The target was a tetratricopeptide repeat-containing protein from Streptomyces, and the site was a largely helical surface on it. The binder was a nanobody (VHH) of 120 residues.

Target sequence: MAEPQQDAPQGAEHATMVRIGQAIMLHRGGDREEARNRFAALWTETDMDADLFHRCTIAHYMADTQDDPVDELAWDLRALAAADALEQDGAGRAEHRTAVRSLYPSLYLDLAADHVKLGDEEAARSELEQARCRLGALPADAYRQGLLAAVERLEKRIADGAASPGGRPGDDGGPDGGPDGGLDPRA

Starting nanobody: EVQLLESGGGEVQPGGSLRLSCAASGFTVSDLFMSWYRQAPGKQREWVSVILDDGIKYYAESVKGRFTISRDNAKNTLYLQMSSLRAEDTAVYYCAKHTKGGLPDGARYWGQGTLVTVKP

At the site, the target's hydrophobic V70, L73, A74, W75, L77 and L118 lay among the charged E33, R36, D68, D71 and R78. Residues are numbered sequentially along each chain, without an antibody numbering scheme. All structures and outcomes described here were predicted, and none was measured. Each design carried one replacement and was compared with its parent, the best design up to that point.

The first design carried F33Y in CDR1, where the binder's phenylalanine rested against target residues A74, W75 and R78. It yielded a binder predicted to grip the target far less firmly than the parent. No reliable pose emerged, though one possibility is that the added hydroxyl found neither room nor a hydrogen-bonding partner.

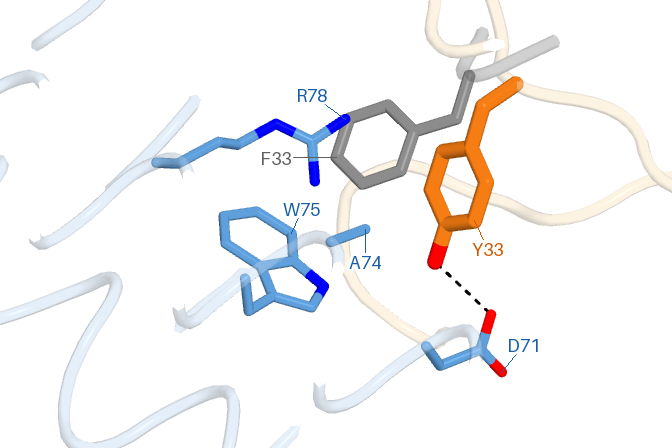
F33Y is shown beside target D71, A74, W75 and R78, with the old side chain gray, the new one orange and the target's residues blue. In every panel, a dashed line is a polar contact in that particular model; the text counts only contacts that most of the models share.

F33W put an indole in place of the same phenyl ring, which lay on target A74, W75 and R78. By the model's reckoning, this variant was a far weaker binder than the parent. It could not be placed with confidence, perhaps because the double ring was too large for the space against the helix.

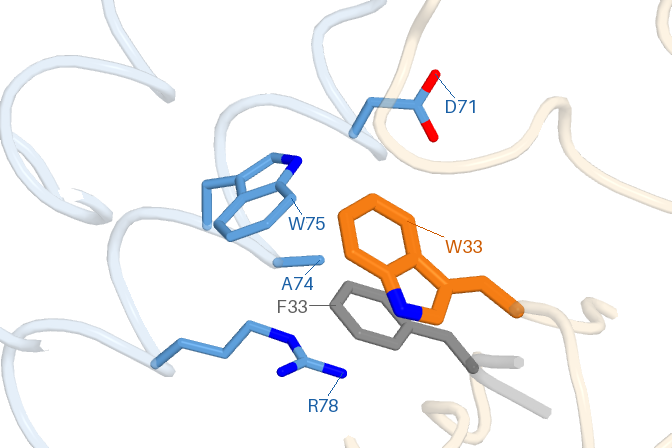
F33W is shown with target D71, A74, W75 and R78.

In CDR2, L52Y replaced a leucine that packed against target A74 and R78. Owing to this replacement, the predicted complex weakened greatly. The binding arrangement became uncertain, and a long, rigid ring may have fitted poorly where the branched leucine had sat.

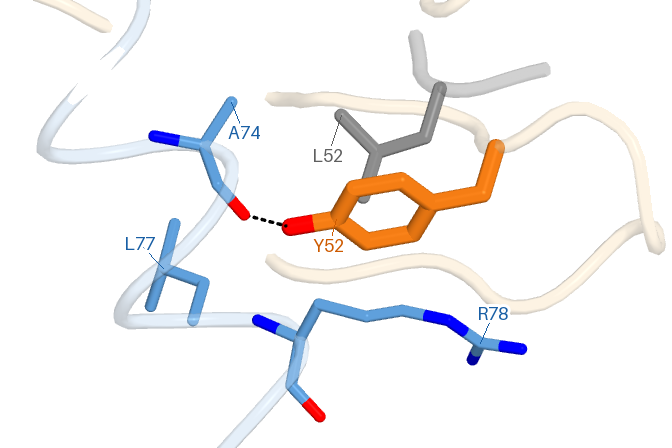
L52Y is shown with target A74, L77 and R78.

R108K exchanged one basic residue for another in CDR3, where the arginine lay against target D68 and formed a salt bridge with it. When R108K was modelled, the complex was greatly stabilized, and this design became the parent. Lysine kept both the packing and the salt bridge while the binder shifted on the target. Its smaller charged group may have allowed a better overall seating, but the contacts alone did not explain the gain.

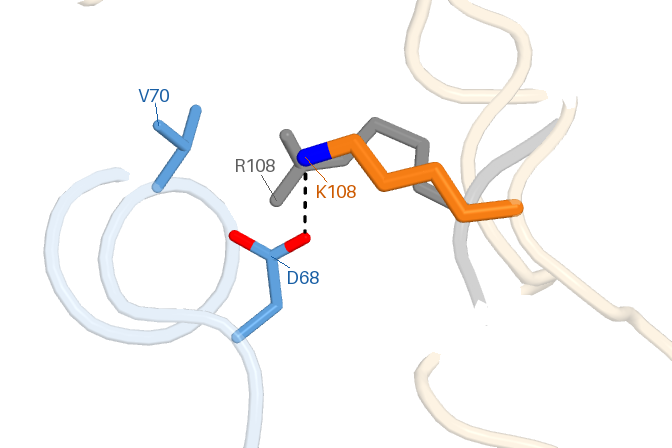
R108K is shown with target D68 and V70.

K57A removed a CDR2 lysine that had no consistent contact with the target. The replacement was judged likely to benefit binding, and it was carried forward with R108K as the new parent. Alanine made no steady contact either, but the pose changed, and the charge of binder E61 no longer sat close to that of target E122. Relief of this repulsion between two acids could account for an indirect benefit.

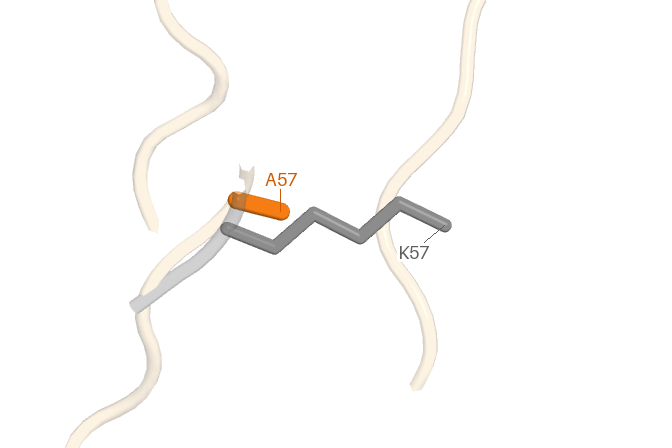
K57A is shown with no target residue near enough to be drawn.

K100P altered another lysine without a steady partner on the target, this time in CDR3. It produced a binder expected to hold the target far less firmly than the parent. Proline gained no contact, the binder moved, its D54 lost a salt bridge to target R78, and its E61 returned to target E122. Because proline restricts the backbone, it may have reshaped the loop and disturbed the interface from a distance.

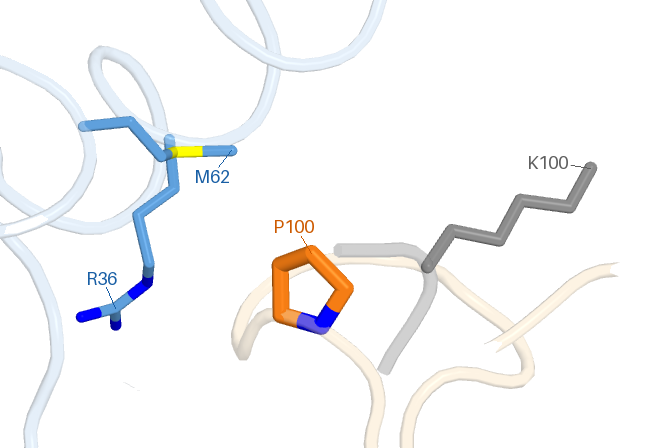
K100P is shown in superposed binders with target R36 and M62.

F33P replaced the CDR1 phenylalanine, which in the current parent touched target D71 as well as A74, W75 and R78. The model rated this variant a far weaker binder. Proline reached only R78, and in the altered pose binder D54 lost its salt bridge to that arginine while binder E61 approached target E122. Loss of the ring's broad packing was a likely cause, possibly compounded by backbone strain.

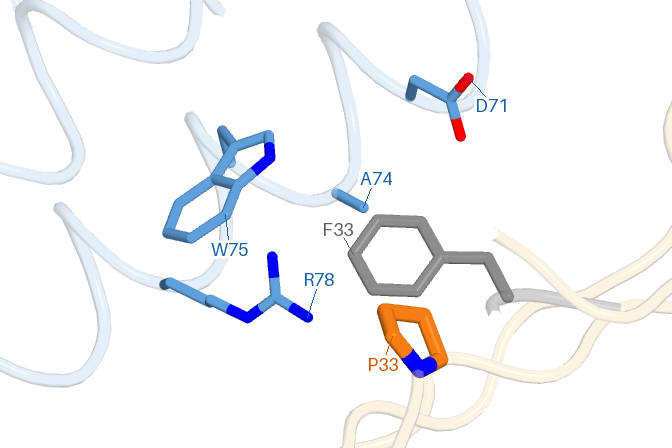
F33P is shown with target D71, A74, W75 and R78.

F33Y was then made in the R108K/K57A background, adding a hydroxyl to the ring that covered target D71, A74, W75 and R78. With this replacement the computed complex weakened sharply. As before, no dependable pose was found, which suggested that the difficulty lay with tyrosine itself in either background.

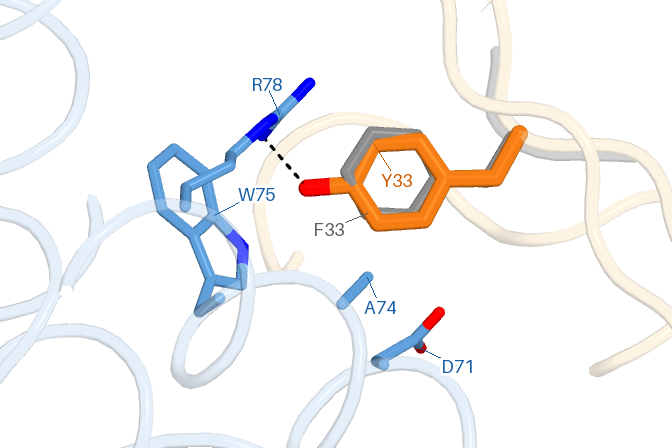
F33Y is shown with target D71, A74, W75 and R78.

P104R introduced a long, basic side chain in CDR3, where proline only grazed target E33 and R36. When it was modelled, the stability of the complex was essentially unaffected, and the parent was retained. Arginine formed no lasting contact, even with the acidic E33, so this side chain probably contributed little to the interface.

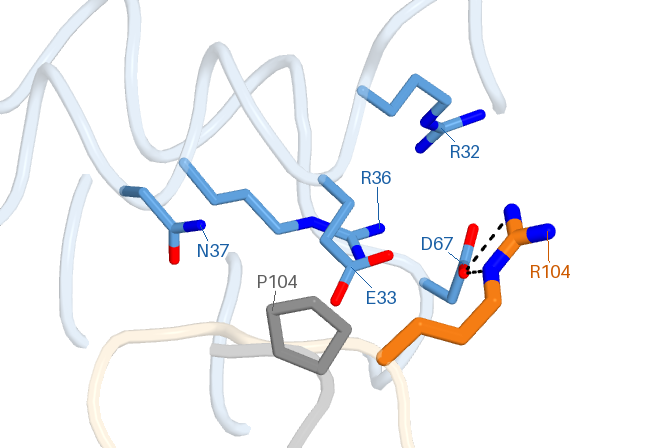
P104R is shown with target R32, E33, R36, N37 and D67.

F33N substituted a small amide for the ring lying across target D71, A74, W75 and R78. Relative to the parent, it was predicted to be detrimental to binding. Asparagine hydrogen-bonded to D71, and as the pose adjusted, binder Y58 met target A74 and binder G101 made a backbone hydrogen bond to target R36. These contacts may have partly offset the lost aromatic packing, since the penalty was milder than for the other replacements of F33.

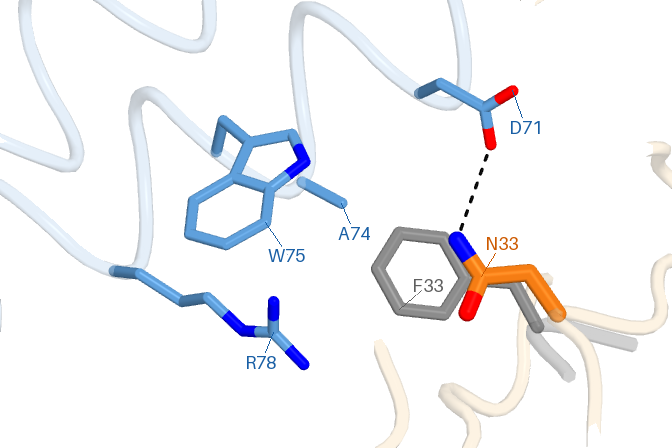
F33N is shown with target D71, A74, W75 and R78.

H98E changed a CDR3 histidine that rested on target V70 and D71 and hydrogen-bonded to the latter. The resulting binder was predicted to grip far less firmly than the parent. No trustworthy pose was available to inspect, but a glutamate here would plausibly exchange that hydrogen bond for repulsion from D71.

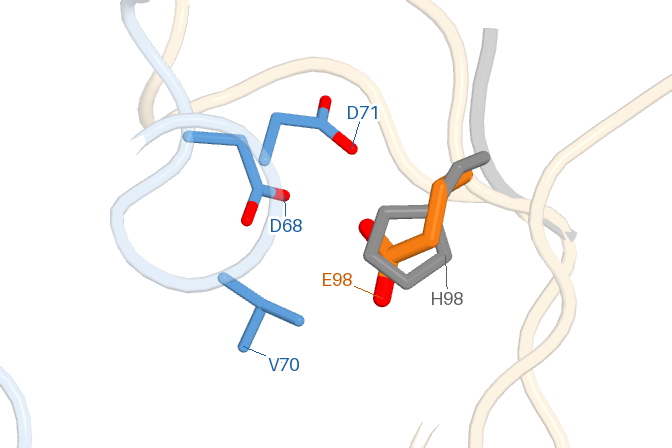
H98E is shown in superposed binders with target D68, V70 and D71.

L52A shortened the CDR2 leucine that lay against target A74 and R78. By the model's estimate, the variant was a weaker binder than the parent. Alanine only brushed R78, and the binder shifted so that its Y58 reached target A74. That contact apparently did not make up for the hydrophobic surface removed.

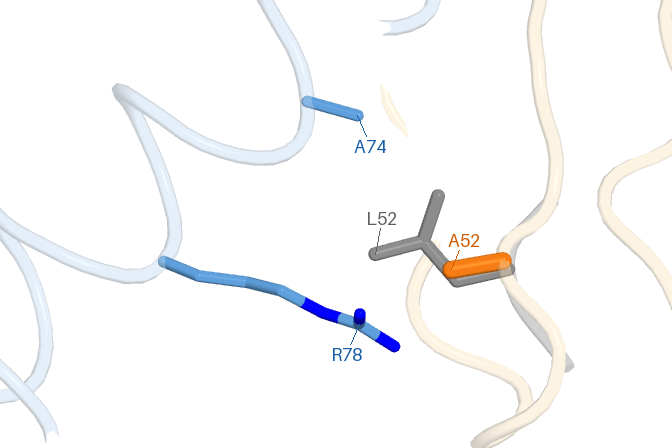
L52A is shown with target A74 and R78.

L52F instead enlarged the leucine contacting target A74 and R78, while keeping the position hydrophobic. As a result, the modelled complex weakened greatly. Like the tyrosine variant, it had no well-defined pose, which pointed to the bulk or shape of the ring as their shared problem.

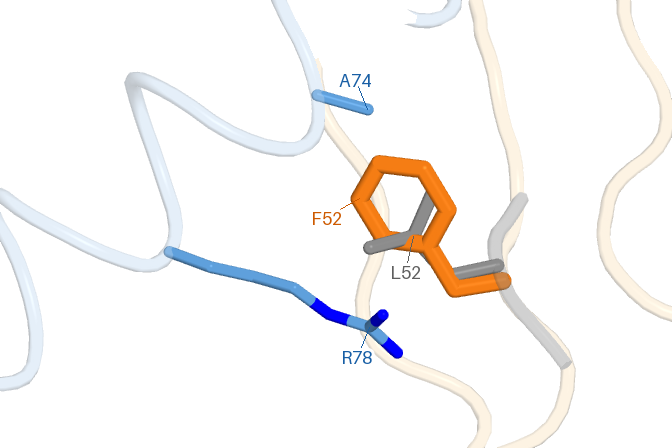
L52F is shown in superposed binders with target A74 and R78.

G102L added a branched side chain to a CDR3 glycine in marginal contact with target R36. When it was modelled, the complex was severely destabilized. The binder could not be positioned reliably, and leucine may have been too bulky for the gap between loop and target.

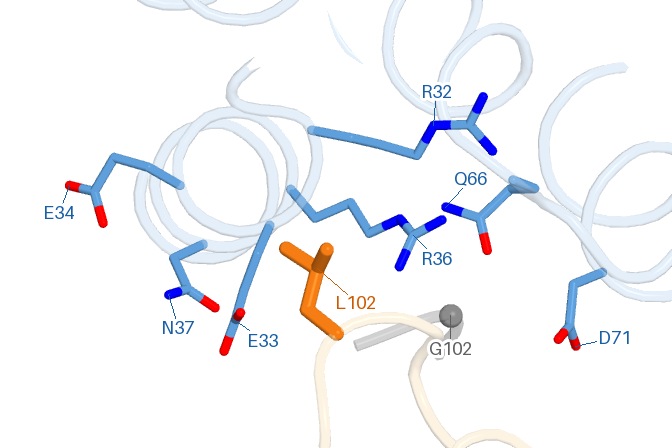
G102L is shown in superposed binders with target residues including E33, R36, N37 and D71.

L52E placed an acid where leucine had packed against target A74 and R78. It was expected to be highly detrimental to binding relative to the parent. Glutamate lay along R78 and formed a salt bridge with it, but the A74 contact disappeared and binder E61 came close to target E122. With binder D53 and D54 already paired to R78, a further acid was probably poor compensation for hydrophobic packing.

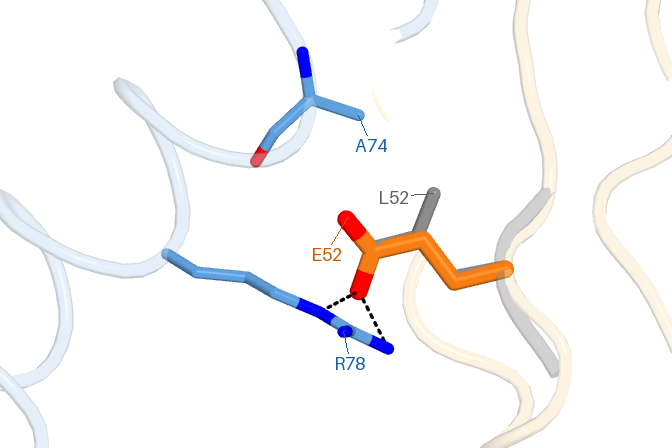
L52E is shown in superposed binders with target A74 and R78.

G102S gave a small polar side chain to the glycine that skimmed target R36. It yielded a binder predicted to grip about as firmly as the parent, which was kept. The pose shifted, and serine lightly touched target E33. Taken with the leucine result, this suggested that the position needed a small residue, though not necessarily glycine.

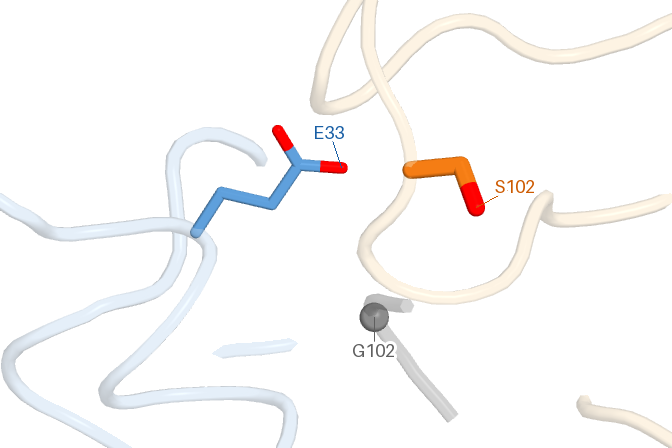
G102S is shown in superposed binders with target E33.

Y58W enlarged the CDR2 aromatic residue that leaned on target L77. The model reckoned this variant a weaker binder than the parent. Tryptophan still contacted L77, but the binder moved and its E61 again lay against target E122. The larger ring may have preserved the local contact at a cost to the overall fit.

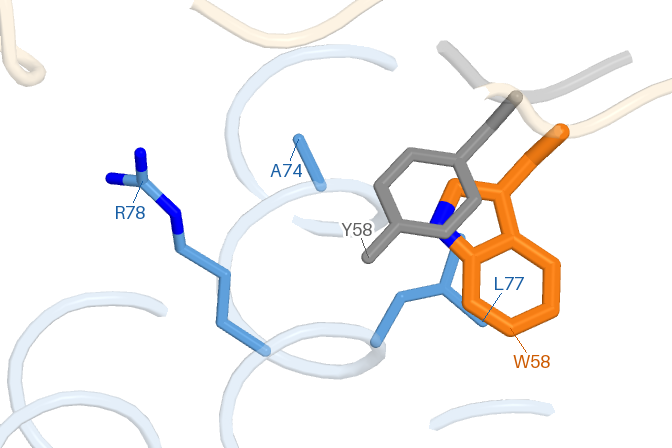
Y58W is shown with target A74, L77 and R78.

The best design overall was R108K/K57A, which had a confidently modelled interface and was predicted to bind far better than the starting nanobody.

Final sequence: EVQLLESGGGEVQPGGSLRLSCAASGFTVSDLFMSWYRQAPGKQREWVSVILDDGIAYYAESVKGRFTISRDNAKNTLYLQMSSLRAEDTAVYYCAKHTKGGLPDGAKYWGQGTLVTVKP

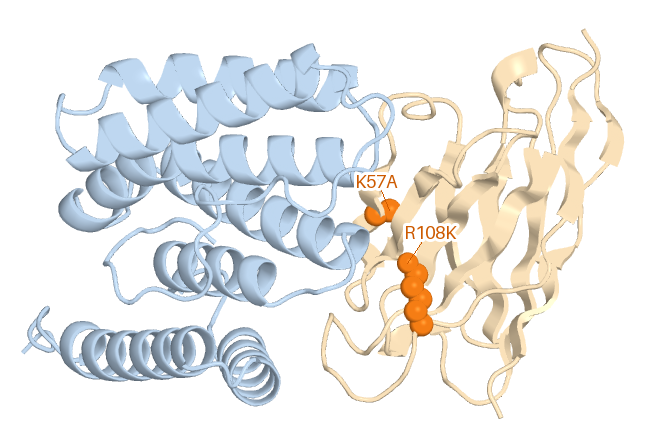
The whole R108K/K57A complex is shown with the target pale blue, the binder pale orange and the side chains that differ from the start as orange spheres.

Taken together, the predictions favored a binder with closely fitted hydrophobic side chains along the target helix from V70 to R78. Phenylalanine at binder position 33 and leucine at 52 outperformed every alternative tried, and tyrosine was preferred to tryptophan at 58. The framework residues Y37, W47 and V50 covered target V70, although they were not varied. Around this core, the favored design paired its H98 with target D71, its D53 and D54 with target R78, and its K108 with target D68, where lysine did much better than arginine.

At the margins, the predictions favored alanine over lysine at binder position 57, accepted glycine or serine at 102, and tolerated arginine at 104. They argued against enlarging or removing the ring at 33, against an aromatic, acidic or very short side chain at 52, and against glutamate at 98, proline at 100 and bulk at 102. Several designs with weaker predicted binding also brought binder E61 close to target E122, so the favored pose kept these acids apart, although no replacement tested that pairing directly.